Nanobody side chains against a phage integrase family protein

The starting design is a nanobody modelled against a phage integrase family protein from Bacillota, possibly a single domain of it. It rests CDR2 and several framework residues against a largely helical stretch of the target, with CDR1 and CDR3 alongside.

Target sequence: MANLKSDGKPKPQEVQPVKKSKDIKKIRQYLRGKNNKRDYAIWVCGTNFLLRATDLLKLRWNDVLEDENTFKTHLIIGEQKIDKTARGKINDDVKEALKLYKNNISDFNIENYIFTSRKGDSHITVRSLHKIIKTTLKELGIKGNFGTHTLRKTGAYKIYADNIKDNPAIISYIQKILNHSSKSVTLRYIGIEAEEIDDIFDNIKW

Starting nanobody: QVQLQESGGGLVQAGGSLRLSCAASGSISDDNFVGWYRQAPGKQREFVAISRLGIEVYAGSVKGRFTISRDNAKNTVYLQMNSLEPEDTAVYYCNVNRSGTGYWGQGTQVTVSA

Predicted starting complex, target first:
Amino acid sequence: MANLKSDGKPKPQEVQPVKKSKDIKKIRQYLRGKNNKRDYAIWVCGTNFLLRATDLLKLRWNDVLEDENTFKTHLIIGEQKIDKTARGKINDDVKEALKLYKNNISDFNIENYIFTSRKGDSHITVRSLHKIIKTTLKELGIKGNFGTHTLRKTGAYKIYADNIKDNPAIISYIQKILNHSSKSVTLRYIGIEAEEIDDIFDNIKW
Amino acid sequence: QVQLQESGGGLVQAGGSLRLSCAASGSISDDNFVGWYRQAPGKQREFVAISRLGIEVYAGSVKGRFTISRDNAKNTVYLQMNSLEPEDTAVYYCNVNRSGTGYWGQGTQVTVSA
């Protein structure tokens, strides 16, 4: 029932997170191995900061750096349409990815966008991000319906998967981060299917 | 390995306030989850509050009345409980999650009389 429209046809598949740790490792290794480290930095930042694509692509170097050689400890995050104050940790994973990318920028300016096209001062478009994600996952043979929301969904799913066993409130925390109206919306967003939800309630005590 | 010790529970009249403390034996950073859970007699343990990276989440039944906070320099987590109701009567447990591993205290009793 949940997977059918009112006329009995299957619902369109939603954009999915990448759930398997093996697939995440493949993606990161593949992107890190490319000469241009931009897409690796996009993946690492997107999955760590959980920003909407538009907000991720508008990040500037001075959002993450104190100066050319020093990272901030946190990123102050506000969603474009929702005035929330949140902090993203600028952890070692993010620092490594950004350092690799920064080292390849010939005319570095701390006020520029982080994720730029080859010739422009502007950030890459959401359409370009969509293409990067779909092409990467296709080349690695990773099946699913993927798009620009995949980064945020993957990061949120990772928080869920890493913490659900020992932290029953994690779903409520993710709901808050994503500004979702209910836990059910959040579970669908991170790709938790009805069977997985039933298993959670059958095997996890609150 | 982190040990947690709750304190500050007790008996209070409805409308009153209590502040729970949870002392940790090891360091707590902003990117660790800290939280409070409670278990009333005959009920399952339920989420009260959780916090990480400056974000605080509360159960609907306590929102606006309870405040979670922490002092990482003192390795301590707090729960300020205001406008207490008899339905808040429970054993309250502190929880810290580091790298996916959860640590729990032994609990402290809070009893709210009508």

Numbering is sequential along each chain, with no antibody scheme applied. Binder F33 lies against target N163, I170 and Y173, while binder R52, I55 and V57 gather around the same Y173. In the framework, binder Y37 hydrogen-bonds to target N167, and binder F47 covers target A169 and S172.

Every structure and binding effect here is a computational prediction, not a measurement. Swaps are always in the binder, and each candidate is built on and compared with the baseline, the best design so far.

Would V57D/N97L/G102A disrupt binding to the target?

Prediction: Yes, severely. In the baseline, binder V57 in CDR2 rests on target S172, Y173 and K176. In CDR3, N97 meets target N167 and G102 grazes target D166. The candidate has no reliable pose. Burying a charge against the tyrosine may be costly, but the three swaps cannot be judged separately.

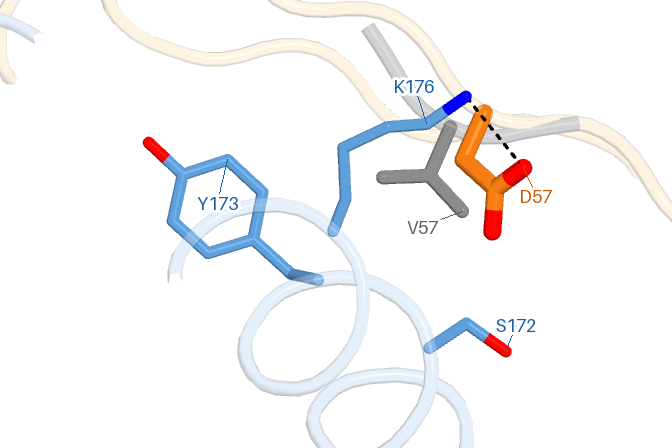
V57D beside target S172, Y173 and K176, with the old side chain gray, the new one orange and target residues blue. Here and below, any dashes link polar atoms that lie close in one sampled model; the discussion ignores those that don't recur across predictions.

Is D30E/F33Q likely to be harmful to binding?

Prediction: Yes, likely very harmful. Both swaps are in CDR1, where binder D30 only brushes target H74 and R87, and F33 covers target N163, I170 and Y173. No convincing complex emerges. Polar glutamine is plausibly a poor substitute for a ring on this partly hydrophobic patch.

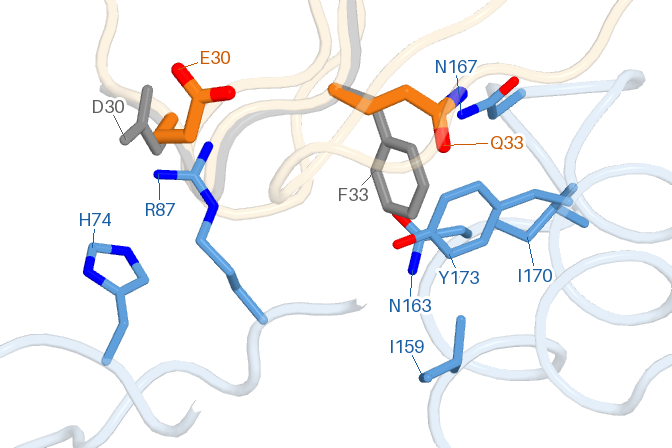
D30E/F33Q laid onto the baseline pose, near target H74, R87, N163, I170 and Y173.

What is the expected effect of D31Y/L53V/I55L on binding?

Prediction: Expected to diminish it greatly. Binder D31 in CDR1 and L53 in CDR2 lie by target K89, while I55 sits among target A86, Y173, K176 and I177. The swaps add a ring and reshape two aliphatic side chains, but with no dependable pose the cause stays unclear.

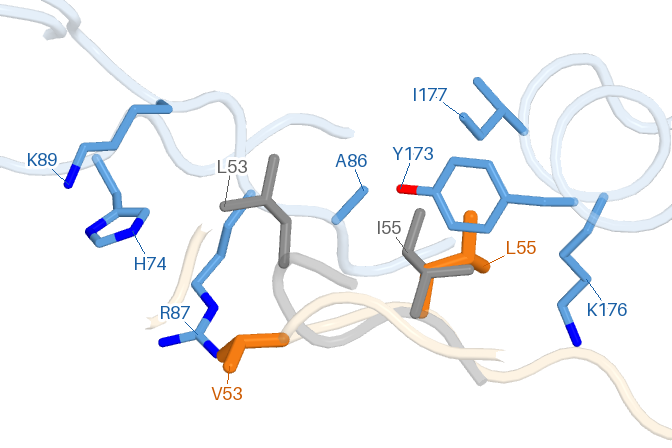
L53V and I55L laid onto the baseline pose, near target A86, K89, Y173, K176 and I177.

Hypothetically, would V57A/N97L/R98G make the binder worse or better?

Prediction: Worse. Binder A57 keeps target K176 but no longer reaches S172 or Y173, and binder E56 loses its backbone hydrogen bond to K176. In CDR3, L97 still meets target N167, and G98 skims target N163 where arginine had no lasting contact. The lost packing suggests alanine is too small.

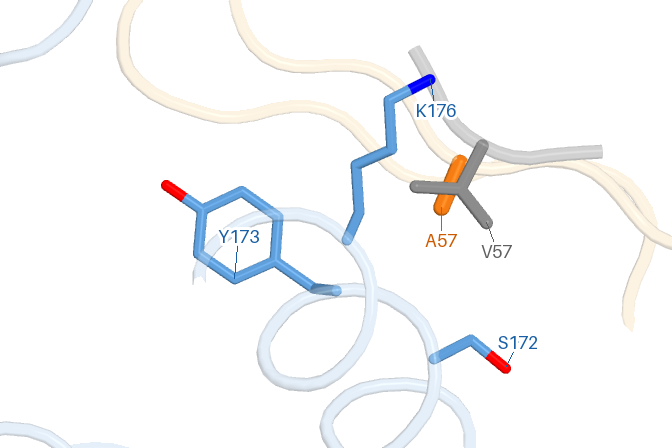
V57A beside target S172, Y173 and K176.

Would D31W/N97F disrupt binding?

Prediction: Yes, badly. Large aromatics replace two small polar residues, binder D31 near target K89 and binder N97 against target N167. The candidate finds no settled pose, perhaps because one or both rings crowd these polar sites.

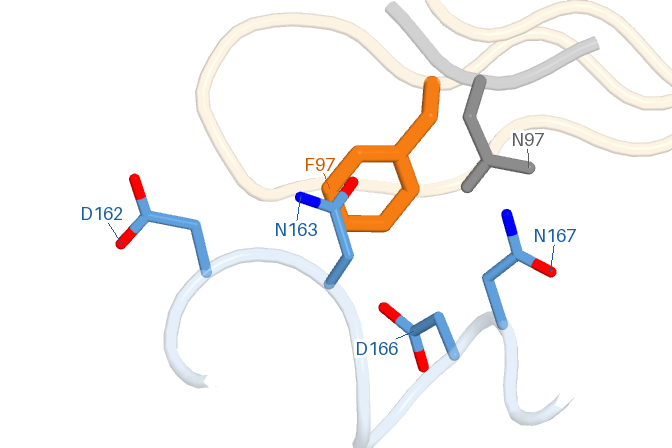
N97F near target D162, N163, D166 and N167.

Is L53Y/G102N likely to be harmful?

Prediction: Yes, likely very harmful. Binder Y53 retains the leucine's contact with target K89 and adds A86, while binder N102 presses on target D166, which glycine hardly reached. These added contacts do not explain the loss.

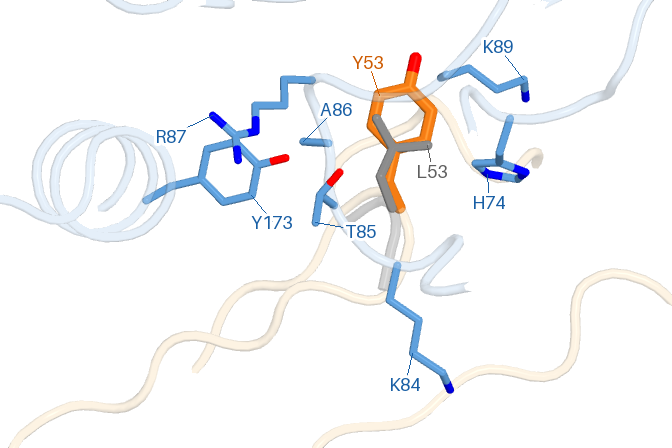
L53Y near target A86, R87 and K89.

How is I50L/R52F/V57I expected to affect binding?

Prediction: Expected to weaken it sharply. All three are in CDR2. Binder I50 rests on target A169, R52 lies against target Y173 with a backbone hydrogen bond, and V57 flanks that ring. No trustworthy pose results, so this surface may need particular shapes more than extra hydrophobicity.

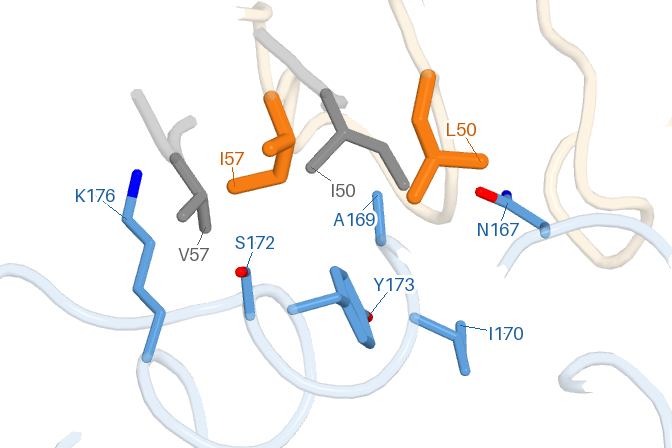
I50L and V57I near target A169, S172, Y173 and K176.

Would D31N/G102S make binding worse or better?

Prediction: Better. Binder residue 31 trades a glancing contact with target K89 for a hydrogen bond to target N91, and S102 settles against target D166. Binder D30 gains a salt bridge with target K89, and I50 reaches target Y173. Small, neutral polar groups seem to suit both sites, though neither swap earns the credit alone. This candidate becomes the baseline.

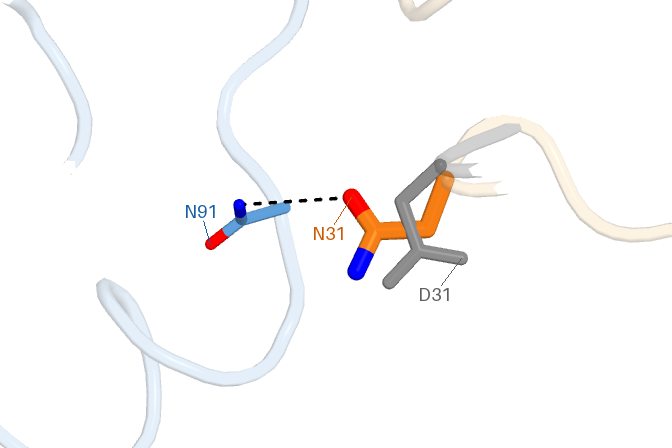
D31N beside target N91, with the old binder laid onto the new pose.

Would F33M/I55V/E56P disrupt binding?

Prediction: No, it enhances binding. Binder M33 keeps target N163, I170 and Y173 but leaves I159, which binder R52 picks up. The shorter V55 releases target R87 and G88 while holding Y173, K176 and I177. P56 preserves the backbone hydrogen bond to target K176 and may stiffen CDR2.

Elsewhere, binder L53 reaches target G88 and S102 hydrogen-bonds to target D166, while I50 leaves target Y173 and V57 leaves target K176. Smaller side chains may let the loops seat more closely. All three swaps are carried forward.

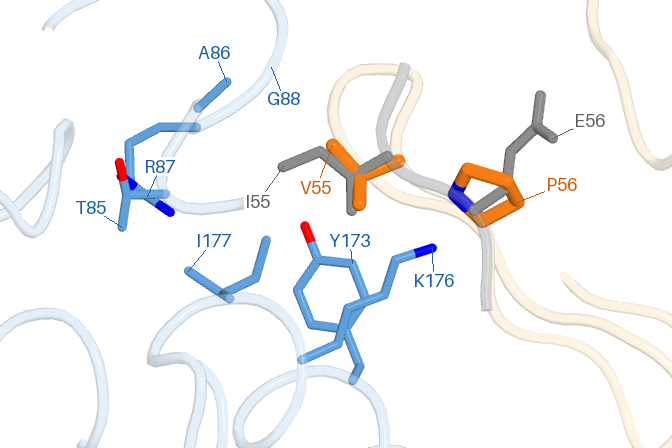
I55V and E56P near target R87, G88, Y173, K176 and I177.

Is N31Q/N95T/G100H likely to harm binding?

Prediction: Yes, likely by a wide margin. The longer binder Q31 loses the hydrogen bond to target N91, and T95 in CDR3 loses one to target N167. H100 gains a bond to target D162, and other CDR3 bonds form, but binder M33 slips off target Y173 and D30 packs less against target K89. The new bonds apparently cannot replace those of the two asparagines.

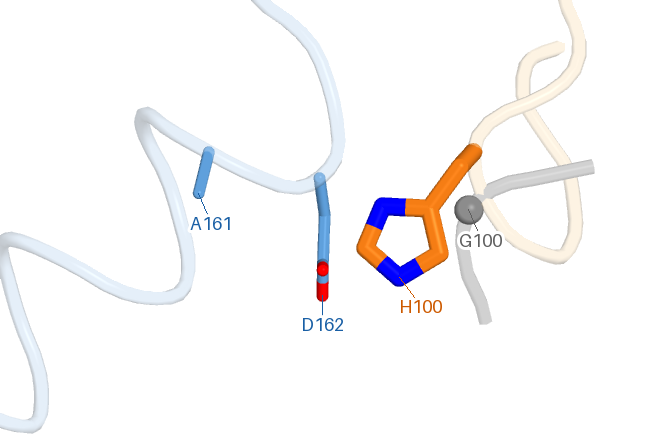
G100H beside target A161 and D162.

What effect is M33L expected to have?

Prediction: Expected to enhance binding. Binder L33 keeps target N163 and I170 and exchanges Y173 for N167, while binder R52 gains a further hydrogen bond to target Y173. This lone swap suggests that a compact, branched side chain fits the patch and leaves the tyrosine to the arginine. L33 joins the baseline.

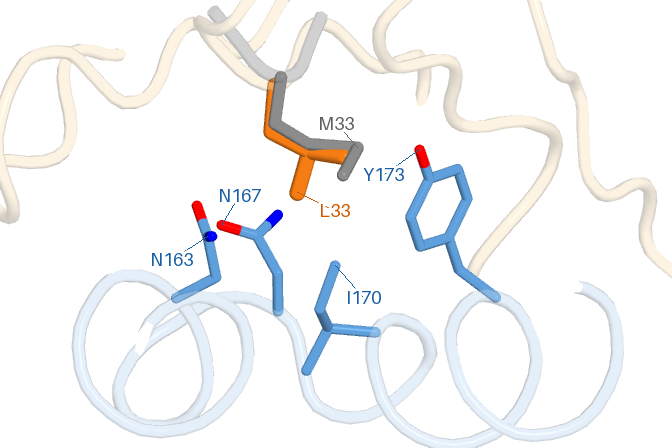
M33L among target N163, N167, I170 and Y173.

Hypothetically, would R52W make binding worse or better?

Prediction: Much worse. Binder R52 lies against target I159 and Y173 and hydrogen-bonds to the latter. Tryptophan alone is enough to leave no credible pose. Its rigid rings probably cannot reproduce arginine's flexible reach and polar tip.

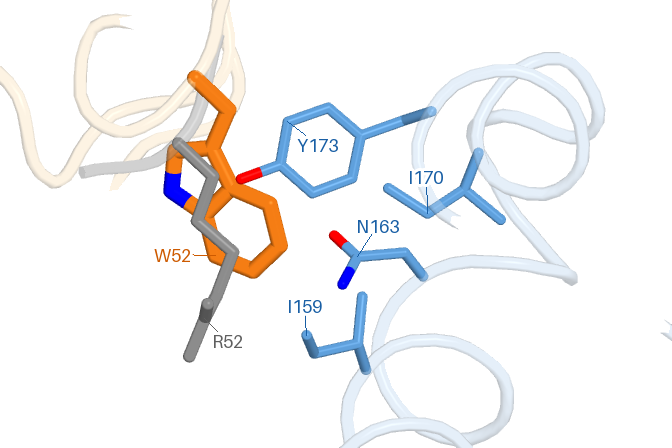
R52W near target I159, N163, I170 and Y173.

Would D30S disrupt binding?

Prediction: Yes, it weakens binding. Short, uncharged binder S30 gives up the salt bridge and scarcely reaches target K89, and binder L53 loses target G88. The charge pair likely helps hold this target loop in place.

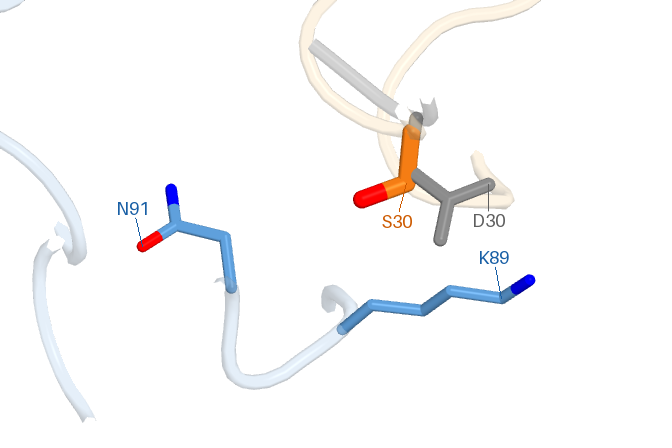
D30S near target K89 and N91.

Is L53Y/G100R likely to be harmful?

Prediction: Yes, likely harmful. Binder Y53 meets target A86 and K89 and hydrogen-bonds to N91, but loses the leucine's G88 contact and its backbone bond with K89. Binder N31 loses target N91, and V55 loses target I177. R100 forms a salt bridge with target D162, which may be too little to offset a tyrosine displacing its neighbors.

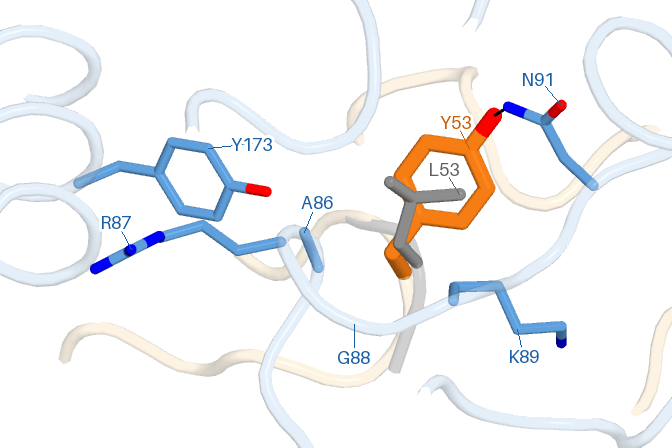
L53Y near target A86, G88, K89 and N91.

What is the expected effect of V57R/N97M?

Prediction: Expected to diminish binding greatly. Binder V57 rests on target S172 and Y173, while N97 now touches target N163 and hydrogen-bonds to the backbone of D162. The candidate cannot be placed reliably. Methionine lacks the amide for that bond, and arginine may be too bulky for the valine's spot.

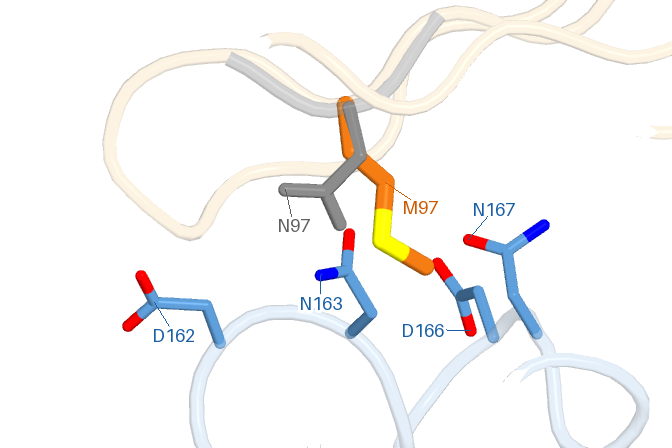
N97M laid onto the baseline pose, near target D162, N163, D166 and N167.

Would L53W/S102Y leave binding worse or better?

Prediction: Far worse. Binder L53 sits on target G88 and pairs backbones with K89, and S102 hydrogen-bonds to target D166. With both enlarged, no clear pose remains, possibly because the rings prevent such close approach.

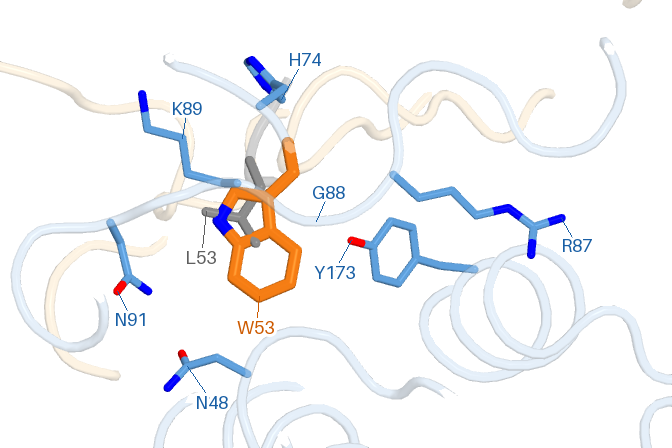
L53W near target R87, G88, K89 and N91.

Would L33F/R98F disrupt binding?

Prediction: Yes, severely. Binder F33 regains target I159 and Y173 and leaves N167, while residue 98 stays without a lasting contact. Binder R52 loses target I159 and one hydrogen bond to Y173, and N95 loses its bond to target N167, despite some new contacts elsewhere. The ring at 33 seems to compete with the arginine, though F98 may contribute indirectly.

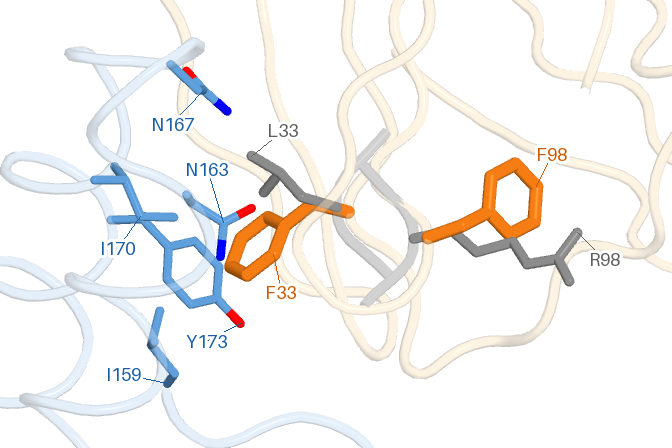
L33F/R98F, with target I159, N163, N167, I170 and Y173.

The best design carries D31N/F33L/I55V/E56P/G102S relative to the start. It is predicted to bind far better, with a confidently modelled interface.

Final nanobody: QVQLQESGGGLVQAGGSLRLSCAASGSISDNNLVGWYRQAPGKQREFVAISRLGVPVYAGSVKGRFTISRDNAKNTVYLQMNSLEPEDTAVYYCNVNRSGTSYWGQGTQVTVSA

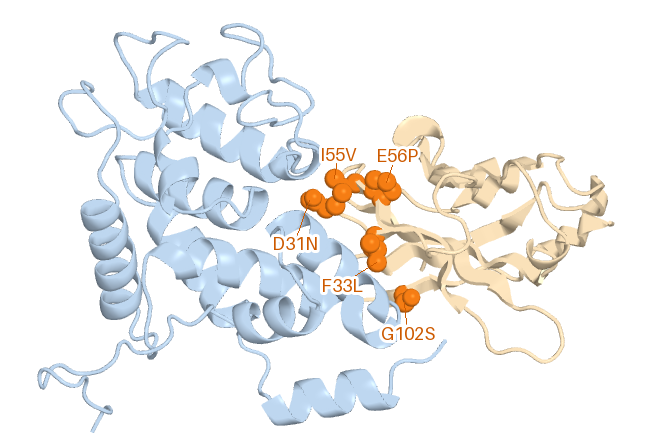
The final complex, with the target pale blue, the binder pale orange and side chains that differ from the start as orange spheres.

Against this target, the predictions favor compact hydrophobic side chains around a central arginine. Binder L33 covers target N163, N167 and I170, R52 holds target I159 and Y173, and V55 and V57 flank that tyrosine, with the P56 backbone bonded to target K176. Binder Y37 meets target N167, and F47 and I50 cover target A169, though none of these is varied alone.

Around this core, the predictions favor short polar partners: an acidic binder D30 for target K89, N31 for target N91, N95 for target N167, N97 for the backbone of target D162, and S102 for target D166. Binder L53 stays close to target G88 and K89.

They disfavor tryptophan at binder position 52 and removing the charge at 30. Less certainly, since these swaps come in groups, they disfavor aromatics at 31, 33, 53, 97 and 102 and replacing V57. Extra contacts are a poor bargain when they displace established hydrogen bonds.